Student: The target is a PIN-family toxin from an Omnitrophica bacterium, the toxin half of a toxin-antitoxin pair; proteins of this family typically cut RNA. The binder is an 85-residue minibinder built from helices.
Target sequence: MRIVCDTNVIVSGLLFGGKARDILSRIARGQITNHTSRILLSELEEVLSRPKFGLQPEQAIHLISLVRETFDIVHPKQSVSAVRADPDDGEVVAVAIESGSEYIVSGDNHLLDLKNWDQISILPPAEFLWKIGE
Starting binder sequence: SEEEREERRRSVQRGLSGFLIKMEALLYRGKVRRAVEALRAFARFYGLDEGEIEEIIEELRRFFRERRDRRALRGLDRLERLLRR

Predicted complex (target, then binder):
Amino acid sequence: MRIVCDTNVIVSGLLFGGKARDILSRIARGQITNHTSRILLSELEEVLSRPKFGLQPEQAIHLISLVRETFDIVHPKQSVSAVRADPDDGEVVAVAIESGSEYIVSGDNHLLDLKNWDQISILPPAEFLWKIGE
Amino acid sequence: SEEEREERRRSVQRGLSGFLIKMEALLYRGKVRRAVEALRAFARFYGLDEGEIEEIIEELRRFFRERRDRRALRGLDRLERLLRR
């Protein structure tokens, strides 16, 4: 199964747990292939550096290293500009297209309001886990 | 002080979820020595004593049991034997 998690789902799973952590556990065990790009990894690194999370630089580097070791990196050929609220939402869709992903997992209302993009379903973490039988 | 102890606990909790995922990835793949190194690095970074390290190991055990990850559980048993040296 091939998916793309948005940055906030990844941050939630790495720092707080819950349904997002359950998804990351399935990725770590190779049950789900999550896809990312250099742009999305750069966003994740930036978000993890924010003072409100209280991470030391070494903690953030460690988490990024984990992500680089467990996610599949793709290089989208074209950007997706139709998603207006956040430039990185367009990158999430572009990665999902390039990777042939079946799902985008997001808690972001701008992405969720799309419901789908062609054959790609856009679901929050809990609904995604329920849909795949967990 | 109790304030310092509580702030350390909160700091550990912020790092714990990603640490559990890293340990699952390592132990599932049979990389037990790397898992020992990761646990020691985590413990050194937070200044954890032996009791706190044991709490982390029990959290890992609970985490793997809930996911029925028998390979990771076997790896955790090996990890514990290596730590007693």
């Amino acid at each position: 199964m091939r998916i793309v998690c948005d940055t906030n789902v990844i941050v939630s799973g790495l720092l707080f747990g819950g349904k997002a952590r359950d998804i990351l556990s399935r990725i770590a065990r190779g049950q789900i292939t999550n896809h990312t790009s250099r742009i999305l990894l750069s966003e994740l690194e930036e978000v993890l550096s924010r003072p409100k999370f209280g991470l030391q630089p070494e903690q953030a580097i460690h988490l990024i290293s984990l992500v680089r070791e467990t996610f599949d990196i793709v290089h989208p050929k074209q950007s997706v500009s139709a998603v207006r609220a956040d430039p990185d939402d367009g990158e999430v869709v572009a990665v999902a297209i390039e990777s042939g992903s079946e799902y985008i997992v997001s808690g972001d209302n701008h992405l969720l309001d799309l419901k789908n993009w062609d054959q790609i379903s856009i679901l929050p973490p809990a609904e995604f886990l329920w849909k795949i039988g967990e | 002080s109790e304030e310092e102890r509580e702030e350390r606990r909160r700091s550990v909790q912020r790092g714990l979820s990603g640490f559990l995922i890293k340990m699952e990835a390592l132990l599932y793949r049979g990389k037990v020595r790397r898992a020992v190194e990761a646990l020691r690095a985590f413990a050194r970074f937070y200044g954890l004593d032996e009791g706190e390290i044991e709490e982390i190991i029990e959290e890992l055990r609970r985490f793997f049991r809930e996911r029925r990850d028998r390979r990771a559980l076997r790896g955790l048993d090996r990890l514990e034997r290596l730590l007693r040296r």
Where on the target does the binder sit?

Tutor: On a mostly helical face. Target L14, L15, L24, A28, L63 and L66 give it a greasy character, while R21, D22, R29, E58 and E69 add charge around them. The binder's first helix does most of the work, from R14 to R29. Its second helix adds R34, F45 and Y46, and its third adds F63 and R67. Both the complexes and the binding outcomes here are computed, not measured in a laboratory.

Student: Start with R14, whose side chain hydrogen-bonds to the backbone of target F53. What does R to E at position 14 do?

Tutor: This mutant ranks worse, so the starting design remains the parent. The model gives no reliable placement for E14. Reversing the charge probably costs the bond to the F53 backbone.

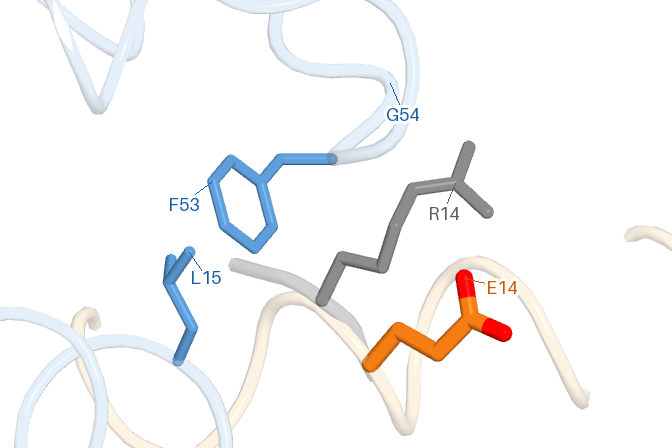
Close-up of R to E at position 14, with the old side chain gray, the new one orange, and target L15, F53 and G54 blue. Only one of the repeated predictions is pictured each time, with dashes for its possible hydrogen bonds; the discussion ignores those that don't recur across predictions.

Student: G18 has no side chain, and its backbone hydrogen-bonds with the backbone of target L14. What about G to V at position 18?

Tutor: It is predicted to diminish binding by a wide margin, and the parent stays. V18 can't be placed with confidence. The likely reason is size: a side chain intrudes where two backbones meet closely.

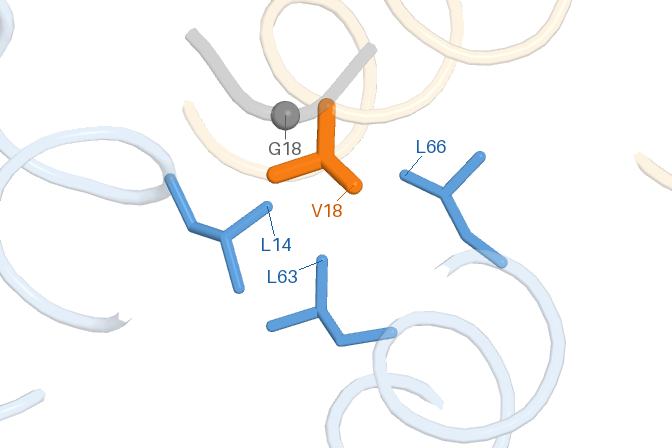
Close-up of G to V at position 18, with target L14, L63 and L66.

Student: Now a double mutant, R to E at position 14 with E to K at position 24. E24 hydrogen-bonds to target S25 and forms a salt bridge with target R29, while R14 holds the F53 backbone.

Tutor: Predicted affinity falls sharply, and the parent is kept. Neither new residue has a dependable pose. R14E alone is merely worse, so E24K probably adds harm of its own, plausibly by setting a positive charge near target R29.

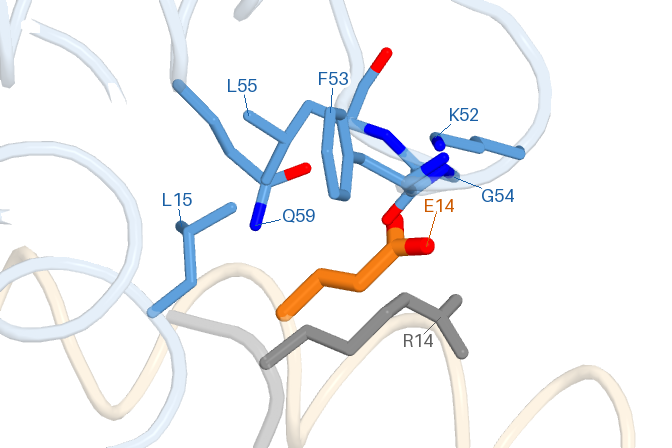
Close-up of R to E at position 14 from the double mutant, laid onto the earlier design's pose, with target L15, K52, F53, G54, L55 and Q59.

Student: Back to G18 and its backbone bond with target L14. Does G to Y at position 18 fare differently from valine?

Tutor: The predicted effect is again negative, though less severe than valine's, and the parent holds. Y18 has no trustworthy pose either. Crowding fits both mutants, but size alone doesn't explain why the larger residue does less damage.

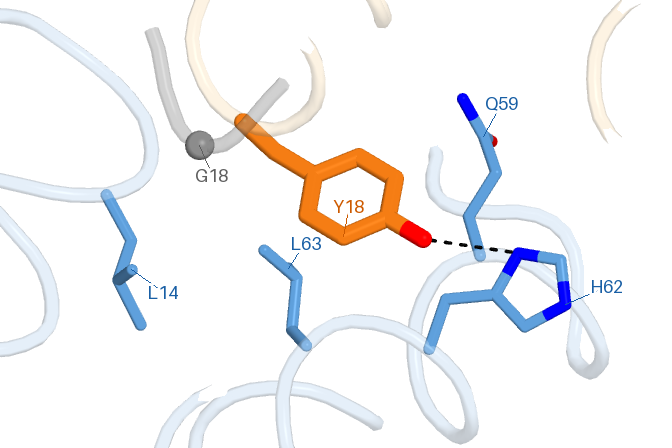
Close-up of G to Y at position 18, with target L14, Q59, H62 and L63.

Student: S17 hydrogen-bonds to the backbone of target G13 and rests against target L15. What follows from S to D at position 17?

Tutor: The mutant is expected to be a weaker binder, so nothing is carried forward. The position of D17 is uncertain. A full negative charge beside nonpolar L15 is a plausible cost.

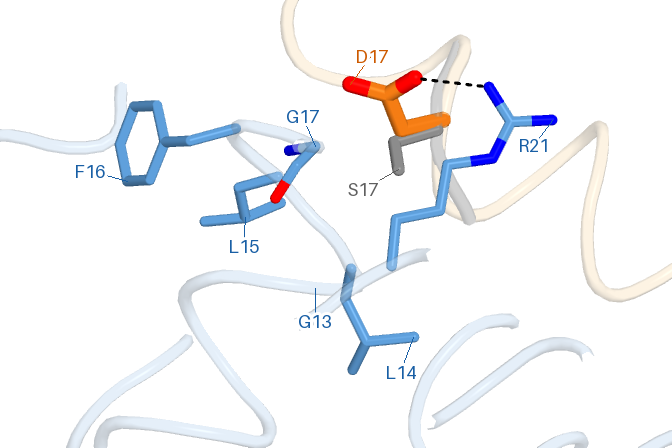
Close-up of S to D at position 17, with target G13, L14, L15, F16, G17 and R21.

Student: A25 only grazes target A28. Is there room for A to E at position 25?

Tutor: The prediction is unfavorable: this one ranks worse, and the parent survives. E25 lacks a confident placement. Charge is probably a poor match for the nonpolar surface at A28.

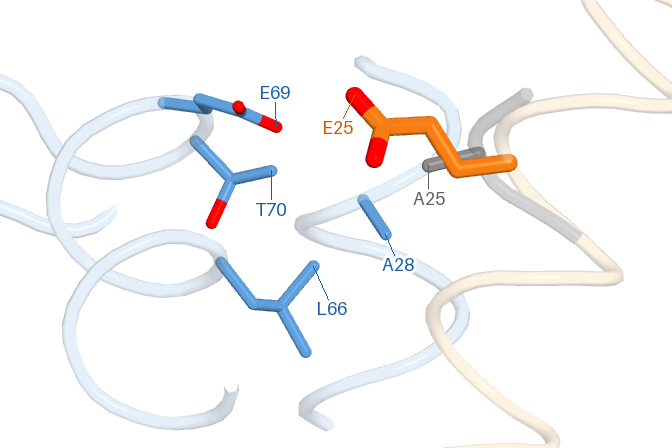
Close-up of A to E at position 25, with target A28, L66, E69 and T70.

Student: G15 makes only slight contact with target Q59. How does G to M at position 15 do?

Tutor: It is predicted to boost binding, and this mutant becomes the parent. M15 now covers target Q59 and L63, and binder S11 gains a hydrogen bond to Q59, while F45 lets go of target Q56. The gain probably comes from a long, nonpolar side chain filling space that glycine left empty.

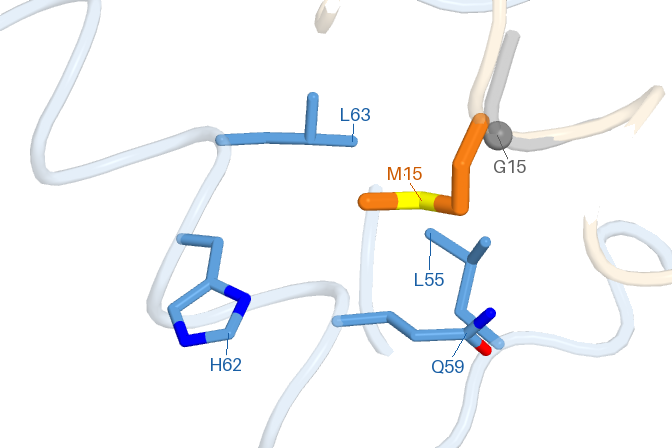
Close-up of G to M at position 15, with target L55, Q59, H62 and L63.

Student: In the new parent, D69 lies in a loop against target R29. What does D to R at position 69 change?

Tutor: Almost nothing in the ranking: predicted affinity is about level, so the parent isn't replaced. R69 finds no lasting target contact. F63 leaves target R21, and R67 loses its salt bridge with D22, but binder E80 forms one with R21. That exchange may explain the near-tie.

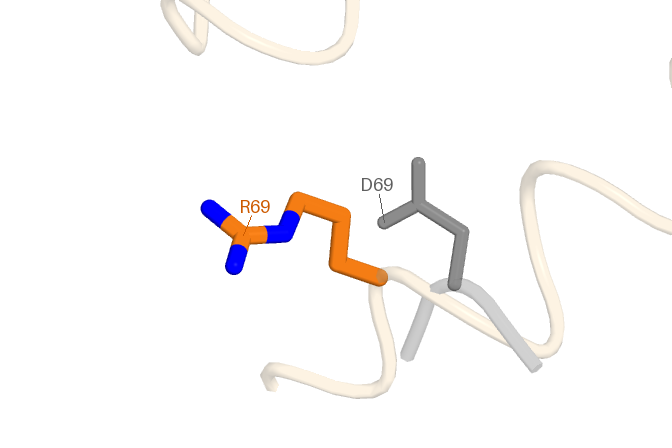
Close-up of D to R at position 69, with the old binder laid onto the new pose and no target residue close enough to be drawn.

Student: A25 touches target A28 in this parent. What about A to V at position 25?

Tutor: It ranks far better and becomes the new parent. V25 still touches A28, S17 gains a hydrogen bond to target R21, and E24 now also rests on S25 and A28. A slightly larger nonpolar side chain seems to suit this spot, where charged glutamate didn't.

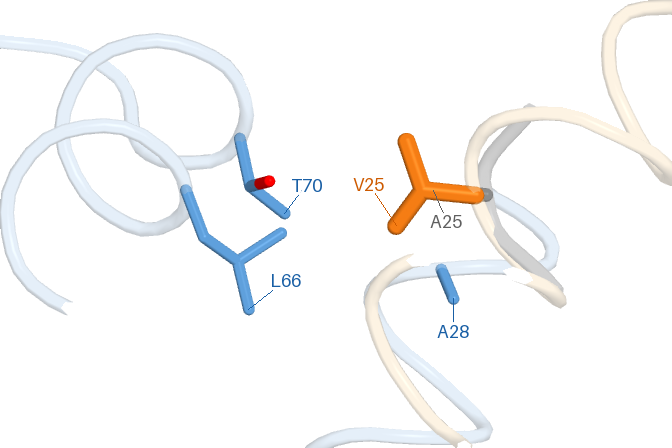
Close-up of A to V at position 25, with target A28, L66 and T70.

Student: I21 sits among target R21, L24, S25 and L66. Isn't I to L at position 21 nearly neutral?

Tutor: Not here: the mutant is expected to be a much weaker binder, and the parent stands. L21 keeps R21, L24 and L66 but loses S25. Around it, F45 leaves E58, and R67 loses its backbone hydrogen bond to target R29. Isoleucine's shape probably fits better, though these changes look small for so large a drop.

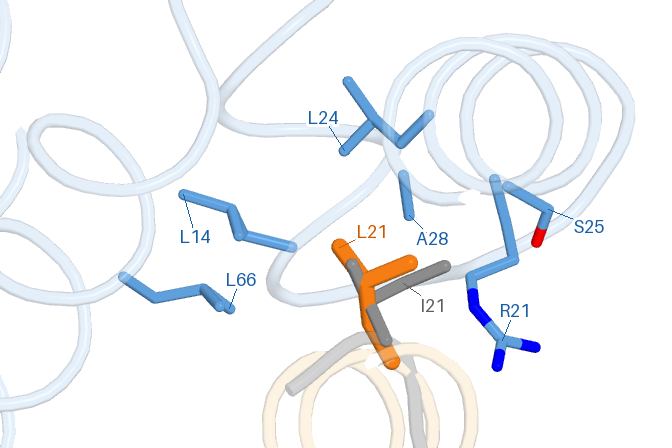
Close-up of I to L at position 21, with target L14, R21, L24, S25, A28 and L66.

Student: R67 forms a salt bridge with target D22 but also lies near the like charge of target R21, and its backbone hydrogen-bonds to target R29. Does R to Q at position 67 help?

Tutor: Alone, it is predicted to diminish binding greatly, and the parent is unchanged. Q67 has no reliable pose. Losing the charge pairing with D22 is a possible cause.

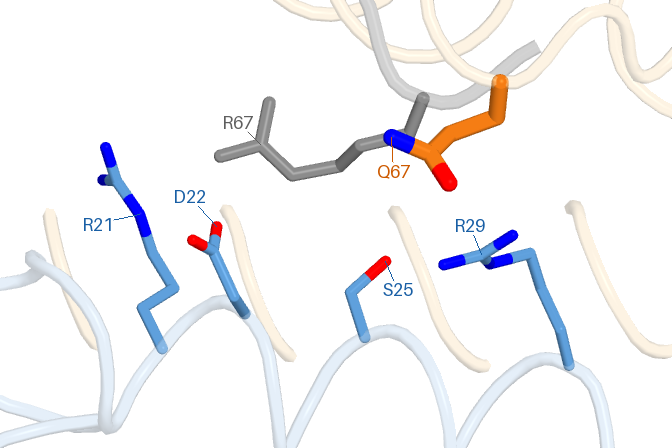
Close-up of R to Q at position 67, laid onto the earlier design's pose, with target R21, D22, S25 and R29.

Student: Then pair it: E to Q at position 24 plus R to Q at position 67. E24 hydrogen-bonds to target S25, touches A28 and has its salt bridge with target R29; R67 is as before.

Tutor: Together they rank better, and the double mutant becomes the parent. Q24 keeps its bond to S25 and its contact with A28 but gives up the salt bridge. Q67 hydrogen-bonds to D22 and S25, and its backbone still bonds to target R29. Neutral, polar side chains can evidently serve here as a pair. Because R67Q alone does badly and E24Q alone isn't tested, the credit belongs to the combination, and the contacts don't show why the two depend on each other.

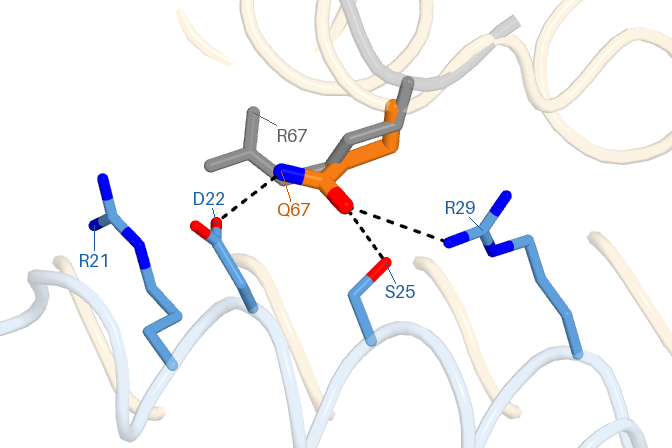
Close-up of R to Q at position 67 from the double mutant, with target R21, D22, S25 and R29.

Student: S17 now bonds to the G13 backbone and to target R21, and touches L15. Could S to R at position 17 reach further?

Tutor: It does reach further, yet predicted affinity falls steeply, and the parent remains. R17 hydrogen-bonds to the backbones of target L15 and F16, but it sits near R21, and I21 loses its contacts with R21 and S25. Repulsion between like charges is a likely part of the cost.

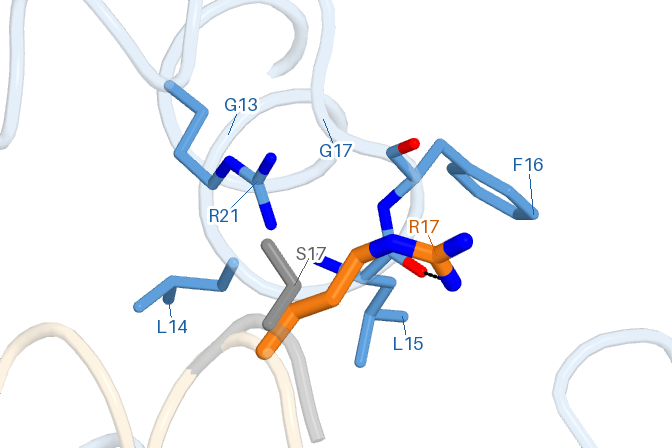
Close-up of S to R at position 17, with target G13, L14, L15, F16, G17 and R21.

Student: And S to V at position 17, which removes the polar group from those same contacts?

Tutor: The predicted effect is negative, so serine is retained. V17 touches target L14, L15 and R21 but makes neither of serine's hydrogen bonds. Added greasy contact apparently doesn't repay that loss.

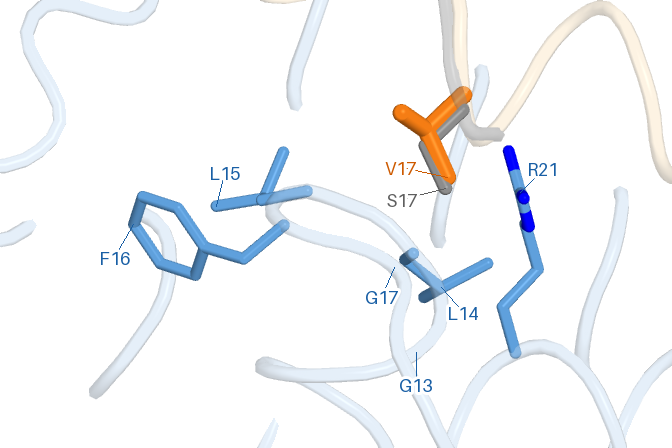
Close-up of S to V at position 17, with target G13, L14, L15, F16, G17 and R21.

Student: Y28 lies on target R29 and hydrogen-bonds to its backbone, and D69 touches R29 too. What of Y to I at position 28 with D to F at position 69?

Tutor: The pair ranks far worse, leaving the parent in place. I28 only skims target A28 and R29, F69 has no steady contact, and S17 loses its bonds to G13 and R21. Isoleucine can't replace tyrosine's hydrogen bond, which may matter, but the two substitutions can't be separated.

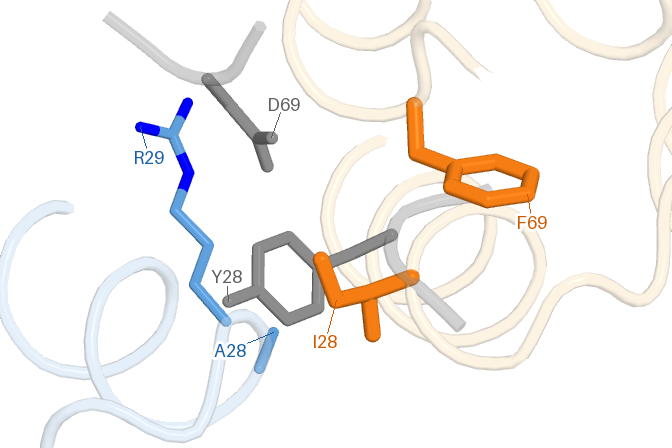
Close-up of Y to I at position 28 and D to F at position 69, with target A28 and R29.

Student: In this parent, R14 bonds to the backbone of target G54 and rests on it, while F45 touches target E58. How about R to F at position 14 with F to E at position 45?

Tutor: A much weaker binder is expected, and the parent carries on. Neither new side chain is placed confidently. E45 would bring negative charge toward E58, a plausible problem, but the blame can't be divided.

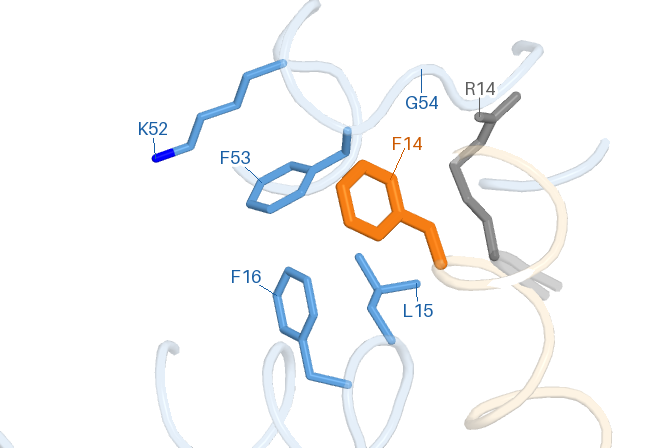
Close-up of R to F at position 14 from the double mutant, with target L15, F16, K52, F53 and G54.

Student: Try R to Y at position 14 with L to W at position 20. R14 holds G54, and L20 barely meets target R21.

Tutor: Predicted binding drops heavily, so the parent is kept. Y14 covers target F16 and F53, and W20 covers R21, but S17 loses its bond to R21 and F63 its contact there. The bulky newcomers may disturb neighbors that already work, though neither can be singled out.

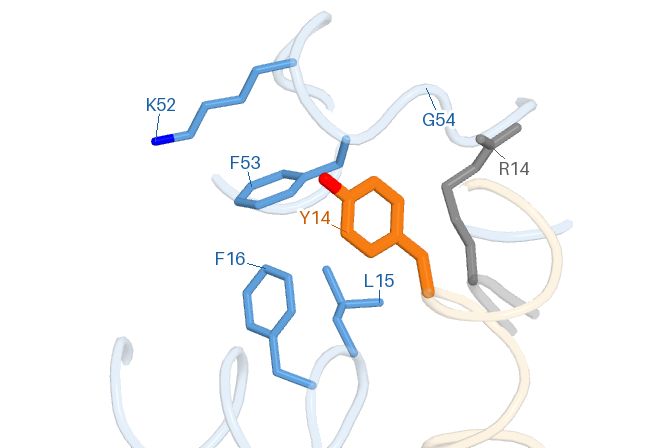
Close-up of R to Y at position 14 from the double mutant, with target L15, F16, K52, F53 and G54.

Student: F45 touches target E58. Does F to L at position 45 matter?

Tutor: Hardly: it ranks about the same, and the parent isn't replaced. L45 has no steady target contact, so the aromatic ring's touch on E58 probably contributes little.

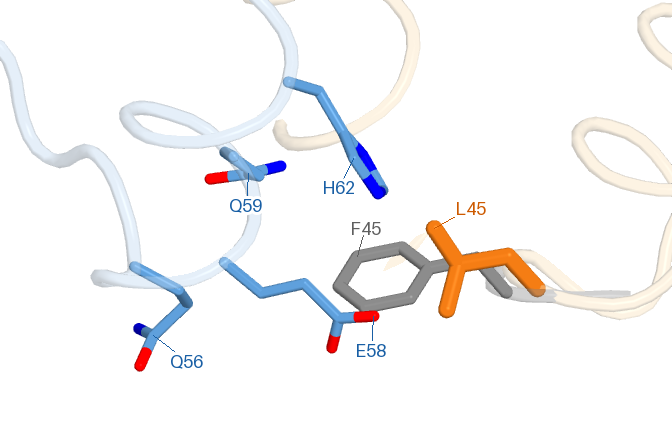
Close-up of F to L at position 45, with target Q56, E58, Q59 and H62.

Student: F63 rests on target R21. Is F to I at position 63 as harmless?

Tutor: No, the mutant is predicted to bind far less well, and the parent stays. I63 loses R21, S17 loses its hydrogen bond to R21, and Q67 loses D22, despite a new salt bridge from E59 to R21. An aromatic ring probably suits the arginine better than isoleucine does.

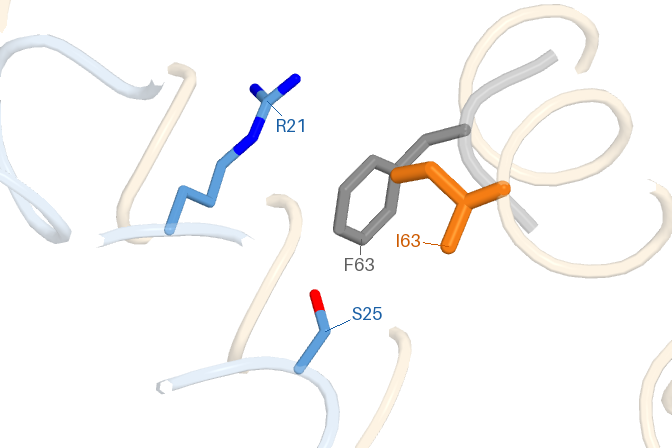
Close-up of F to I at position 63, with target R21 and S25.

Student: Which design stands at the end?

Tutor: The parent carrying G15M, A25V, E24Q and R67Q, which ranks far better than the starting design.
Best binder sequence: SEEEREERRRSVQRMLSGFLIKMQVLLYRGKVRRAVEALRAFARFYGLDEGEIEEIIEELRRFFREQRDRRALRGLDRLERLLRR

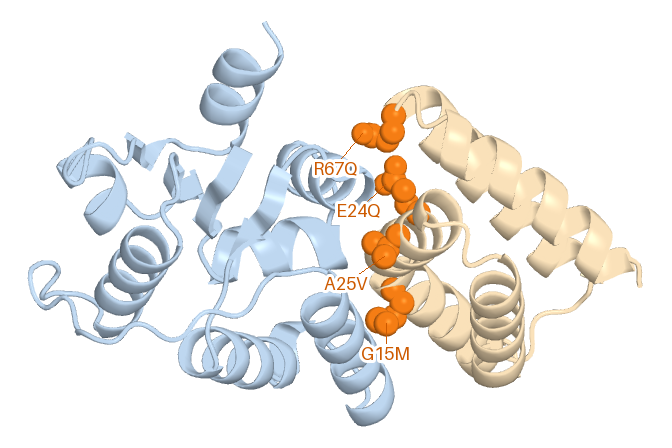
The whole complex, with the target pale blue, the binder pale orange, and the side chains that differ from the start as orange spheres.

Student: So what does this target want from a binder?

Tutor: The predictions favor a first helix that lies close and mostly greasy. Keep glycine at 18, where both side chains tried do harm. Keep small, polar serine at 17, since acid, base and valine all rank worse. Use nonpolar side chains at 15, 21 and 25: methionine over target Q59 and L63, isoleucine rather than leucine among L24, S25 and L66, and valine rather than glutamate at A28.

Around that core, keep F63 on target R21. Arginine is the best residue tried at 14, where glutamate alone does harm; phenylalanine and tyrosine fail only alongside other changes. Y28 also looks worth keeping, with the same doubt. Treat 24 and 67 as a pair: two glutamines are favored, but glutamine at 67 alone is not, and lysine at 24 looks risky near target R29. Positions 45 and 69 seem more forgiving, as F45L and D69R change little. Above all, avoid bulk at the close backbone contact, charge against the greasy patch, and added positive charge near target R21 or R29.